Interviewer: What surface does this nanobody cover on its target, a DUF4189 domain-containing protein from Cognatishimia?

Designer: A helix face with a neighbouring strand and loops, mixing aromatic and charged side chains. Every structure and binding effect here is computed, not measured.

Interviewer: The target sequence is: MRLNSAIISLIAFAFFAATPAYSGQCGYKECWGAIGLSRTGDTVVSISHWSEARAFKAAQENCGWNCAEMRTFKNACASIAQGKNGSWTWAKGRDRKDAEQIAHRLCSNQSHACKTLVSACSR

The starting nanobody is: QVQLVESGGGSVQPGGSLRLSCVVSGYTFSSLSFGWFRQVPGKGLEWVSGIFRDGSLTYYADSVKGRFTISQDNAKNTVYLQMNSLKPEDTAMYYCAAGKFPFPDKRLYKYWGKGTQVTVSS

Folding the sequences together gives this model.
């Protein structure tokens, strides 16, 4: 295998070899997470997985068959909000505050006294 | 418009094997998780097995674990349930279902087939 030293590709090649992070802080190109609620109202989270299936499995293991609602996300933050009437919403966002604000706004469209139940980032 | 069509049911003696097939039509096959459910007349719907949308995670009810295998063939848009070491208690109408996640909760499954009968008797 030949290396082309005349182009910046040697620097980019060496830089790639020296820096394991590609797109996410978790070290994977796609940093998958899962966020959810159990039937008893407990929240579940997993982050920093290299595939959707692994993120899903890790979160499911935390609530077993009581996982009623789950959502997966990648290279993003996610949040769940719930209002006084028991309704809940979820959203993805660019950062934690963005996800929380979107989920809260969606919750406020259908309930009162909305609270963030959980938020997490996987990037 | 997602449609699910089961086949492969029939009658077998105890200890026998059957493979159920569920052919899925529509462009959403790779975006769906699948489950098998069964129902004995006069009883509620029982979850049997589930498979995550990429095929890499499989789940089984304790009553079938080790005897049944769920799988999928993406090229044929088909989900299978291989049923080995069949028992009279496995006699039921078997339904294929598709939805968000392959959990036992039937409310997570939006699309349902019409079922295929499995009968295990001597």

Numbering runs sequentially along each chain, not by an antibody scheme. What happens to affinity with Asp54Phe, in the binder's CDR2?

Designer: The starting design has no reliable docking position, so I can't assign contacts to Asp54. Predicted affinity falls. The variant doesn't settle either, leaving the cause unclear.

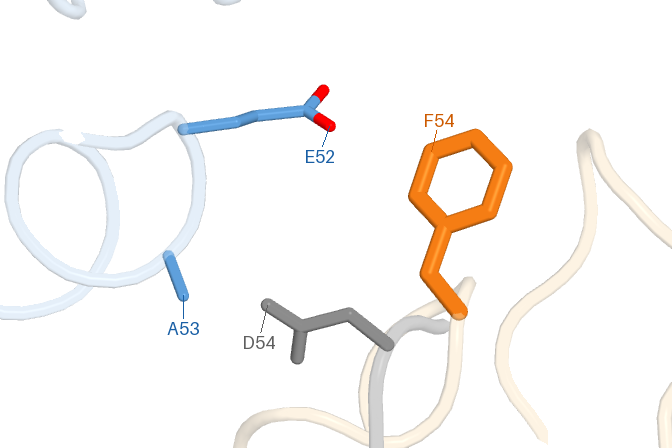
Asp54Phe near target Glu52 and Ala53, with the old side chain gray, the new one orange and target residues blue. These views use one predicted model apiece and draw its polar contacts as dashes; the description keeps to bonds found in a majority of the models.

Interviewer: Would you expect Tyr59Leu/Asp105Asn, spanning CDR2 and CDR3, to help engagement?

Designer: Neither original residue has a defined partner. The pair should hinder engagement, and with placement still uncertain, I can't blame either swap.

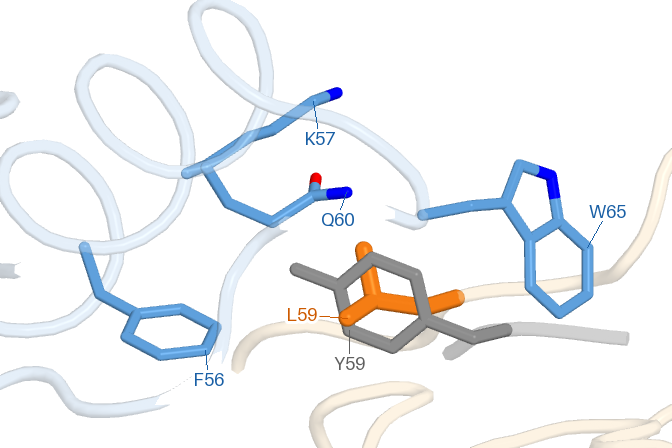
Tyr59Leu with target Phe56, Lys57, Gln60 and Trp65.

Interviewer: Could Pro102Val in CDR3 boost binding?

Designer: The proline's contacts are unresolved, and the swap reduces predicted binding. No dependable interface emerges to explain why.

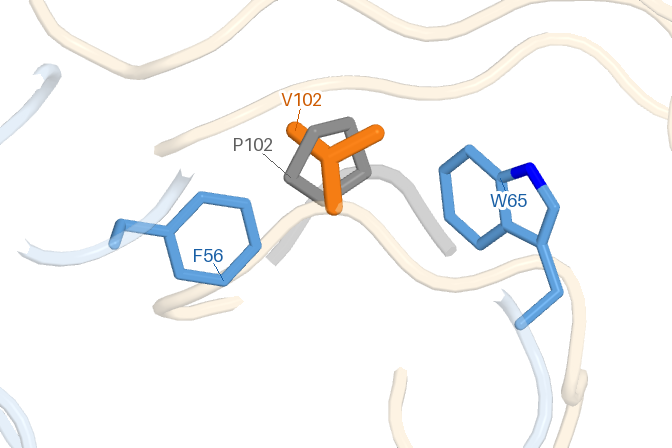
Pro102Val with target Phe56 and Trp65.

Interviewer: With Arg53Lys in CDR2, would binding suffer?

Designer: The arginine has no assignable partner, and binding is expected to hold about steady. The charge is conserved, docking stays uncertain, and the starting design remains the incumbent.

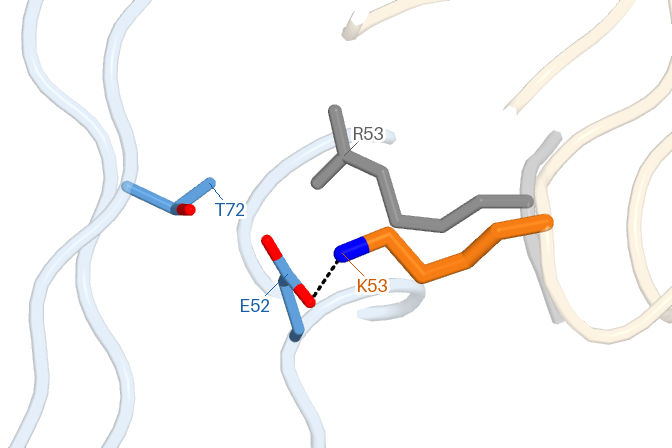
Arg53Lys with target Glu52 and Thr72.

Interviewer: What does Phe52Leu/Phe103Tyr do to affinity?

Designer: These CDR2 and CDR3 rings have no established contacts. Computed affinity falls, again without a trustworthy structure to interpret.

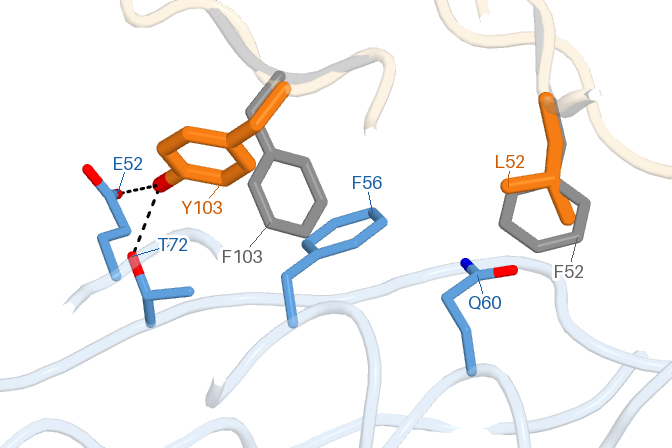
Phe52Leu/Phe103Tyr with target Glu52, Phe56, Gln60 and Thr72, the old binder overlaid on the new pose.

Interviewer: Should Lys106Pro in CDR3 help the binder engage?

Designer: The lysine's surroundings are uncertain too. Yes, the prediction improves greatly, and this becomes the incumbent. The binder now docks in a defined way, although Pro106 makes no lasting target contact. Proline restricts the backbone, so it may hold CDR3 in a suitable shape.

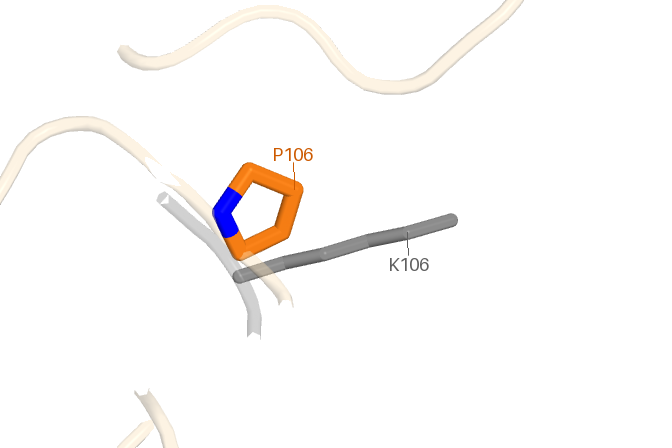
Lys106Pro, with no target residue close enough to draw.

Interviewer: Could Ser31Asp/Phe101Tyr/Pro102Val/Phe103Asn strengthen binding?

Designer: Ser31 in CDR1 has no regular partner. In CDR3, Phe101 rests against target Phe56, Met70 and Thr72, Pro102 against Phe56, and Phe103 against Phe56, Cys67 and Met70. Predicted binding strengthens, and all four swaps carry forward.

Tyr101 keeps the ring's contacts, adds target Arg71, and hydrogen-bonds to Thr72, including its backbone. Val102 meets target Trp65, Asn103 only grazes the surface, and Asp31 remains unengaged. Binder Lys100 also stops sitting near the like-charged target Arg71. The hydrogen bonds plausibly help, but no swap is isolated, and Pro102Val alone fares worse in the starting design.

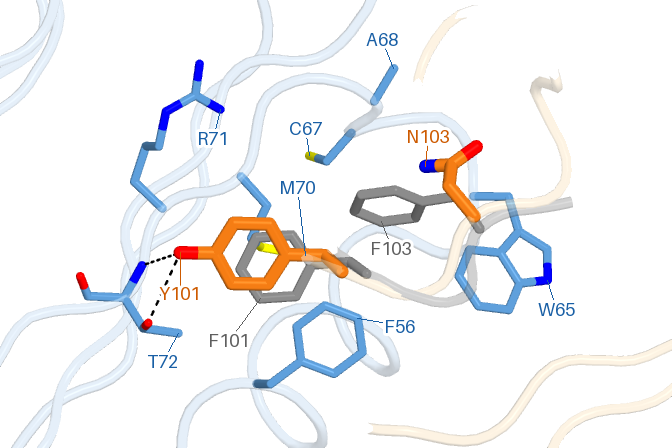
Phe101Tyr/Phe103Asn with target Phe56, Trp65, Met70, Arg71 and Thr72.

Interviewer: Would binding suffer with Tyr101Phe/Val102Pro/Asn103Phe/Leu108Gly?

Designer: That reverses those three CDR3 swaps and removes Leu108's side chain, which lies against target Ala68. Yes, modelled binding suffers. The restored residues regain their earlier contacts, the Thr72 hydrogen bonds vanish, and Gly108 holds nothing. Either loss could matter.

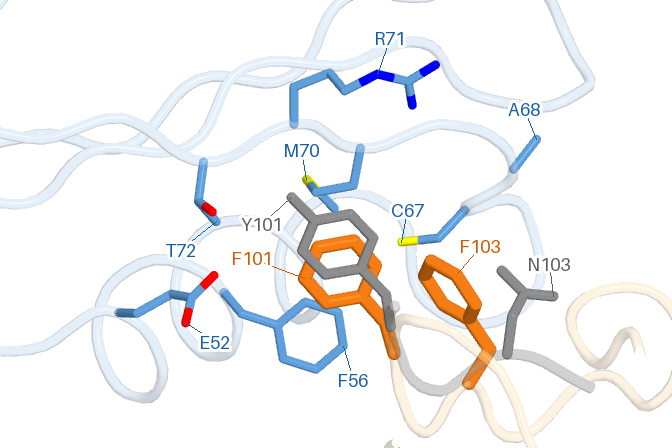
Tyr101Phe/Asn103Phe with target Phe56, Cys67, Met70 and Thr72.

Interviewer: How does affinity respond to Arg53Phe/Asp54Asn/Pro104Ile/Arg107Lys?

Designer: Arg53 forms a salt bridge with target Glu52, and Asp54 brushes target Ala53. In CDR3, Pro104 leans on target Trp65, while Arg107 lies near the similarly charged target Arg39. Predicted affinity falls sharply, and the defined docking disappears. Losing the salt bridge or the proline's rigidity may contribute.

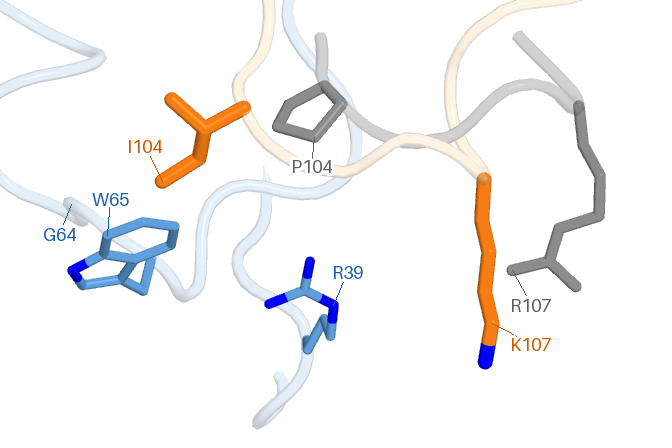
Pro104Ile/Arg107Lys with target Arg39, Gly64 and Trp65.

Interviewer: Would you expect Arg53Lys/Asp54Tyr/Leu57Trp/Tyr59Leu to help?

Designer: All are in CDR2. Besides the contacts at 53 and 54, Leu57 touches target Ala53 and Lys57, and Tyr59 touches target Phe56 and Trp65. No, it should hinder engagement severely. No reliable placement remains. Bulkier residues may crowd the helix, or leucine may poorly replace the tyrosine ring.

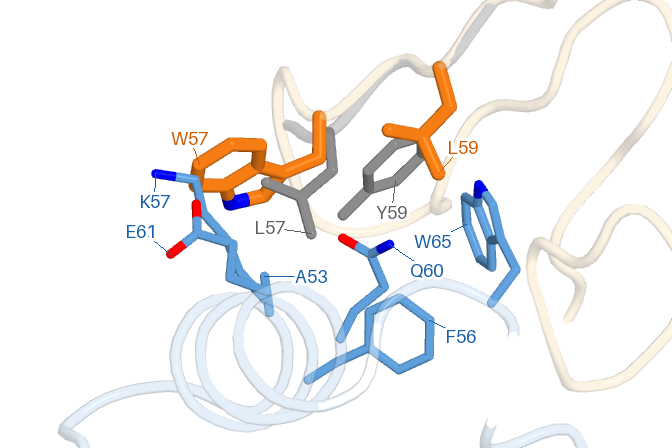
Leu57Trp/Tyr59Leu overlaid on the earlier pose, with target Ala53, Phe56, Lys57 and Trp65.

Interviewer: Could Arg53Lys/Lys110Ser boost binding?

Designer: Arg53 pairs with target Glu52, while Lys110 in CDR3 has no persistent contact. Yes, predicted binding improves, giving a new incumbent. Lys53 keeps the salt bridge and also nestles against Glu52, while Ser110 stays unengaged. That closer fit may help, but Arg53Lys alone is roughly neutral in the starting design, so credit is uncertain.

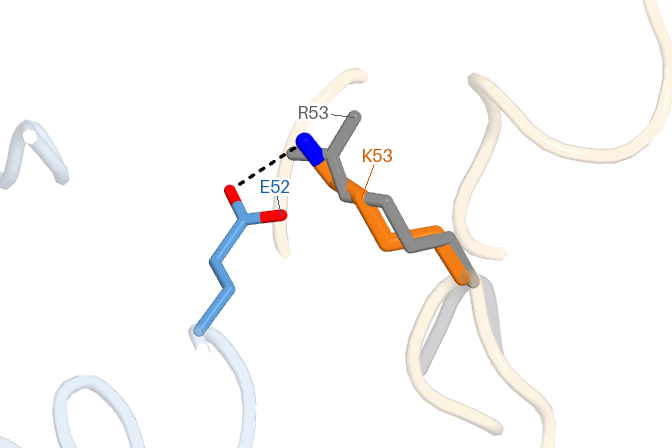
Arg53Lys with target Glu52.

Interviewer: If Tyr101Ile is introduced, does binding suffer?

Designer: Tyr101 contacts target Phe56, Met70 and Arg71 and hydrogen-bonds to Thr72. Yes, binding is expected to suffer. Isoleucine retains only Phe56 and Met70. Elsewhere, Leu57 reaches target Phe56, Lys100 meets target Arg71, and Asn103 hydrogen-bonds to the backbone of target Trp65. These gains apparently can't replace the ring and hydroxyl.

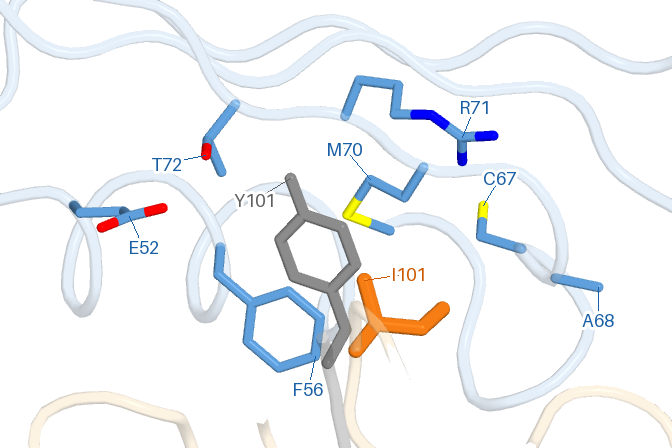
Tyr101Ile with target Phe56, Met70, Arg71 and Thr72.

Interviewer: What happens to affinity with Lys53His/Asp54Val/Tyr59Leu/Pro104Met?

Designer: The outgoing residues supply the bridge to target Glu52, a light touch on Ala53, and packing against Phe56 and Trp65. Computed affinity drops steeply, and docking becomes uncertain. Histidine is mostly uncharged at neutral pH, so a weakened bridge is one candidate, alongside disrupted packing.

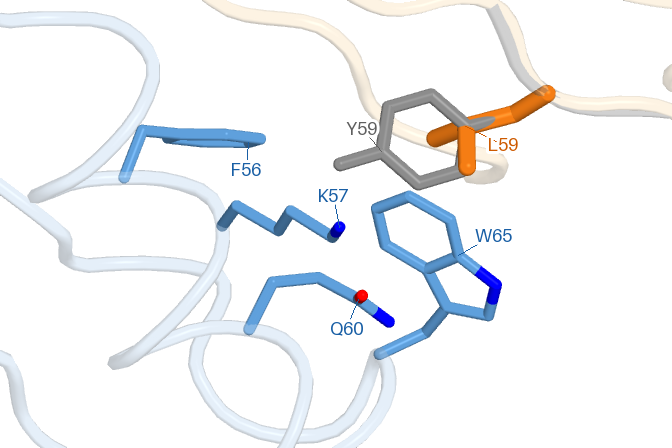
Tyr59Leu overlaid on the earlier pose, with target Phe56, Lys57, Gln60 and Trp65.

Interviewer: Should Lys53Asn help engagement?

Designer: Lys53 lies along target Glu52, pairing with its charge. No, the prediction is far worse, with no settled interface. Asparagine is shorter and neutral, so this lone swap suggests the position needs the reach and positive charge that lysine and arginine share.

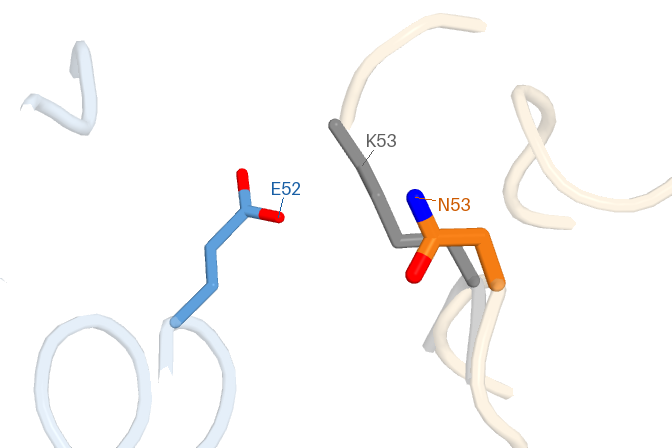
Lys53Asn overlaid on the earlier pose, with target Glu52.

Interviewer: Could Phe52Val strengthen binding?

Designer: Binder Phe52 sits against Glu52, Ala53 and Phe56 on the target helix. No, predicted binding weakens greatly, and the binder loses its clear placement. Valine is probably too small to cover that patch.

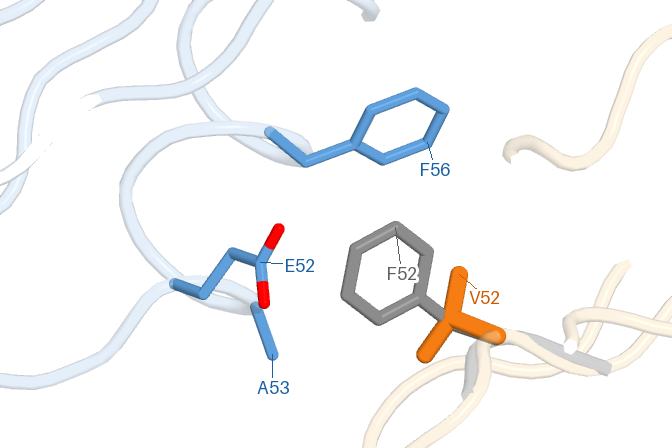
Phe52Val overlaid on the earlier pose, with target Glu52, Ala53 and Phe56.

Interviewer: Would binding suffer with Lys100Asp in CDR3?

Designer: Lys100 has no consistent target contact in the incumbent. No, modelled binding improves, and the swap is kept. Asp100 has no consistent partner either, so contacts don't explain the gain. A negative charge might better suit target Arg71, which is near this position in some earlier variants.

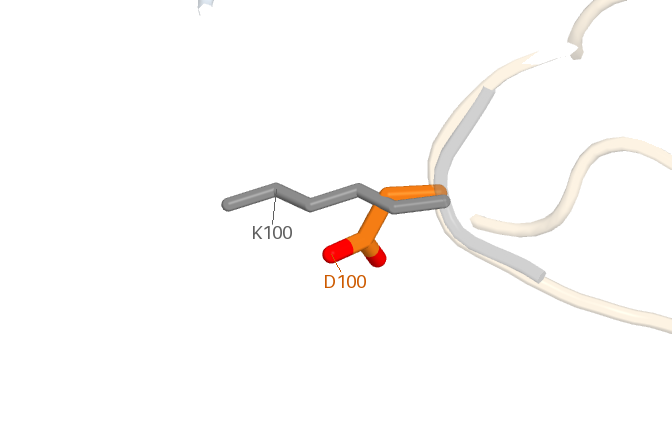
Lys100Asp, with no target residue close enough to draw.

Interviewer: Which design comes out best overall?

Designer: The one carrying Ser31Asp/Arg53Lys/Lys100Asp/Phe101Tyr/Pro102Val/Phe103Asn/Lys106Pro/Lys110Ser. It is predicted to bind far better than the start, with a confidently modelled interface.

Its sequence is: QVQLVESGGGSVQPGGSLRLSCVVSGYTFSDLSFGWFRQVPGKGLEWVSGIFKDGSLTYYADSVKGRFTISQDNAKNTVYLQMNSLKPEDTAMYYCAAGDYVNPDPRLYSYWGKGTQVTVSS

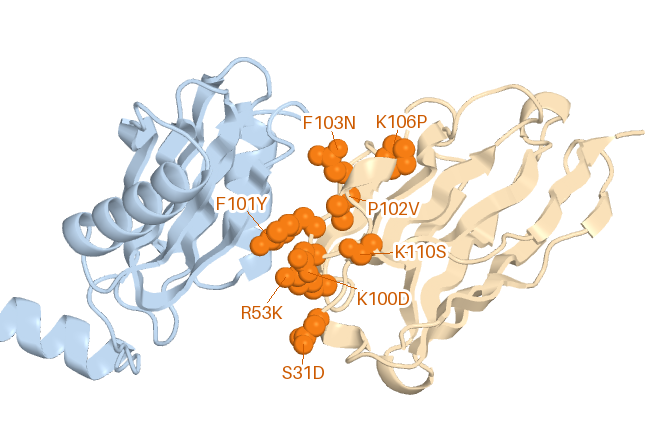
The whole final complex, with the target pale blue, the binder pale orange and side chains that differ from the start as orange spheres.

Interviewer: So what does this target want from a binder?

Designer: In CDR2, the predictions favor a large aromatic at 52 against the helix and a long, positive side chain at 53 for target Glu52. Binder Leu57 and Tyr59 extend the packing, although neither is changed alone.

In CDR3, they favor tyrosine at 101, its ring on target Phe56 and Met70, with hydrogen bonds to Thr72. Nonpolar Val102 and Pro104 cover target Trp65, and Leu108 covers target Ala68. Proline at 106 and aspartate at 100 are favored despite lacking steady contacts.

They argue against shrinking binder position 52, putting a short neutral residue at 53, trading the tyrosine at 101 for isoleucine, or remodelling several CDR2 contacts at once.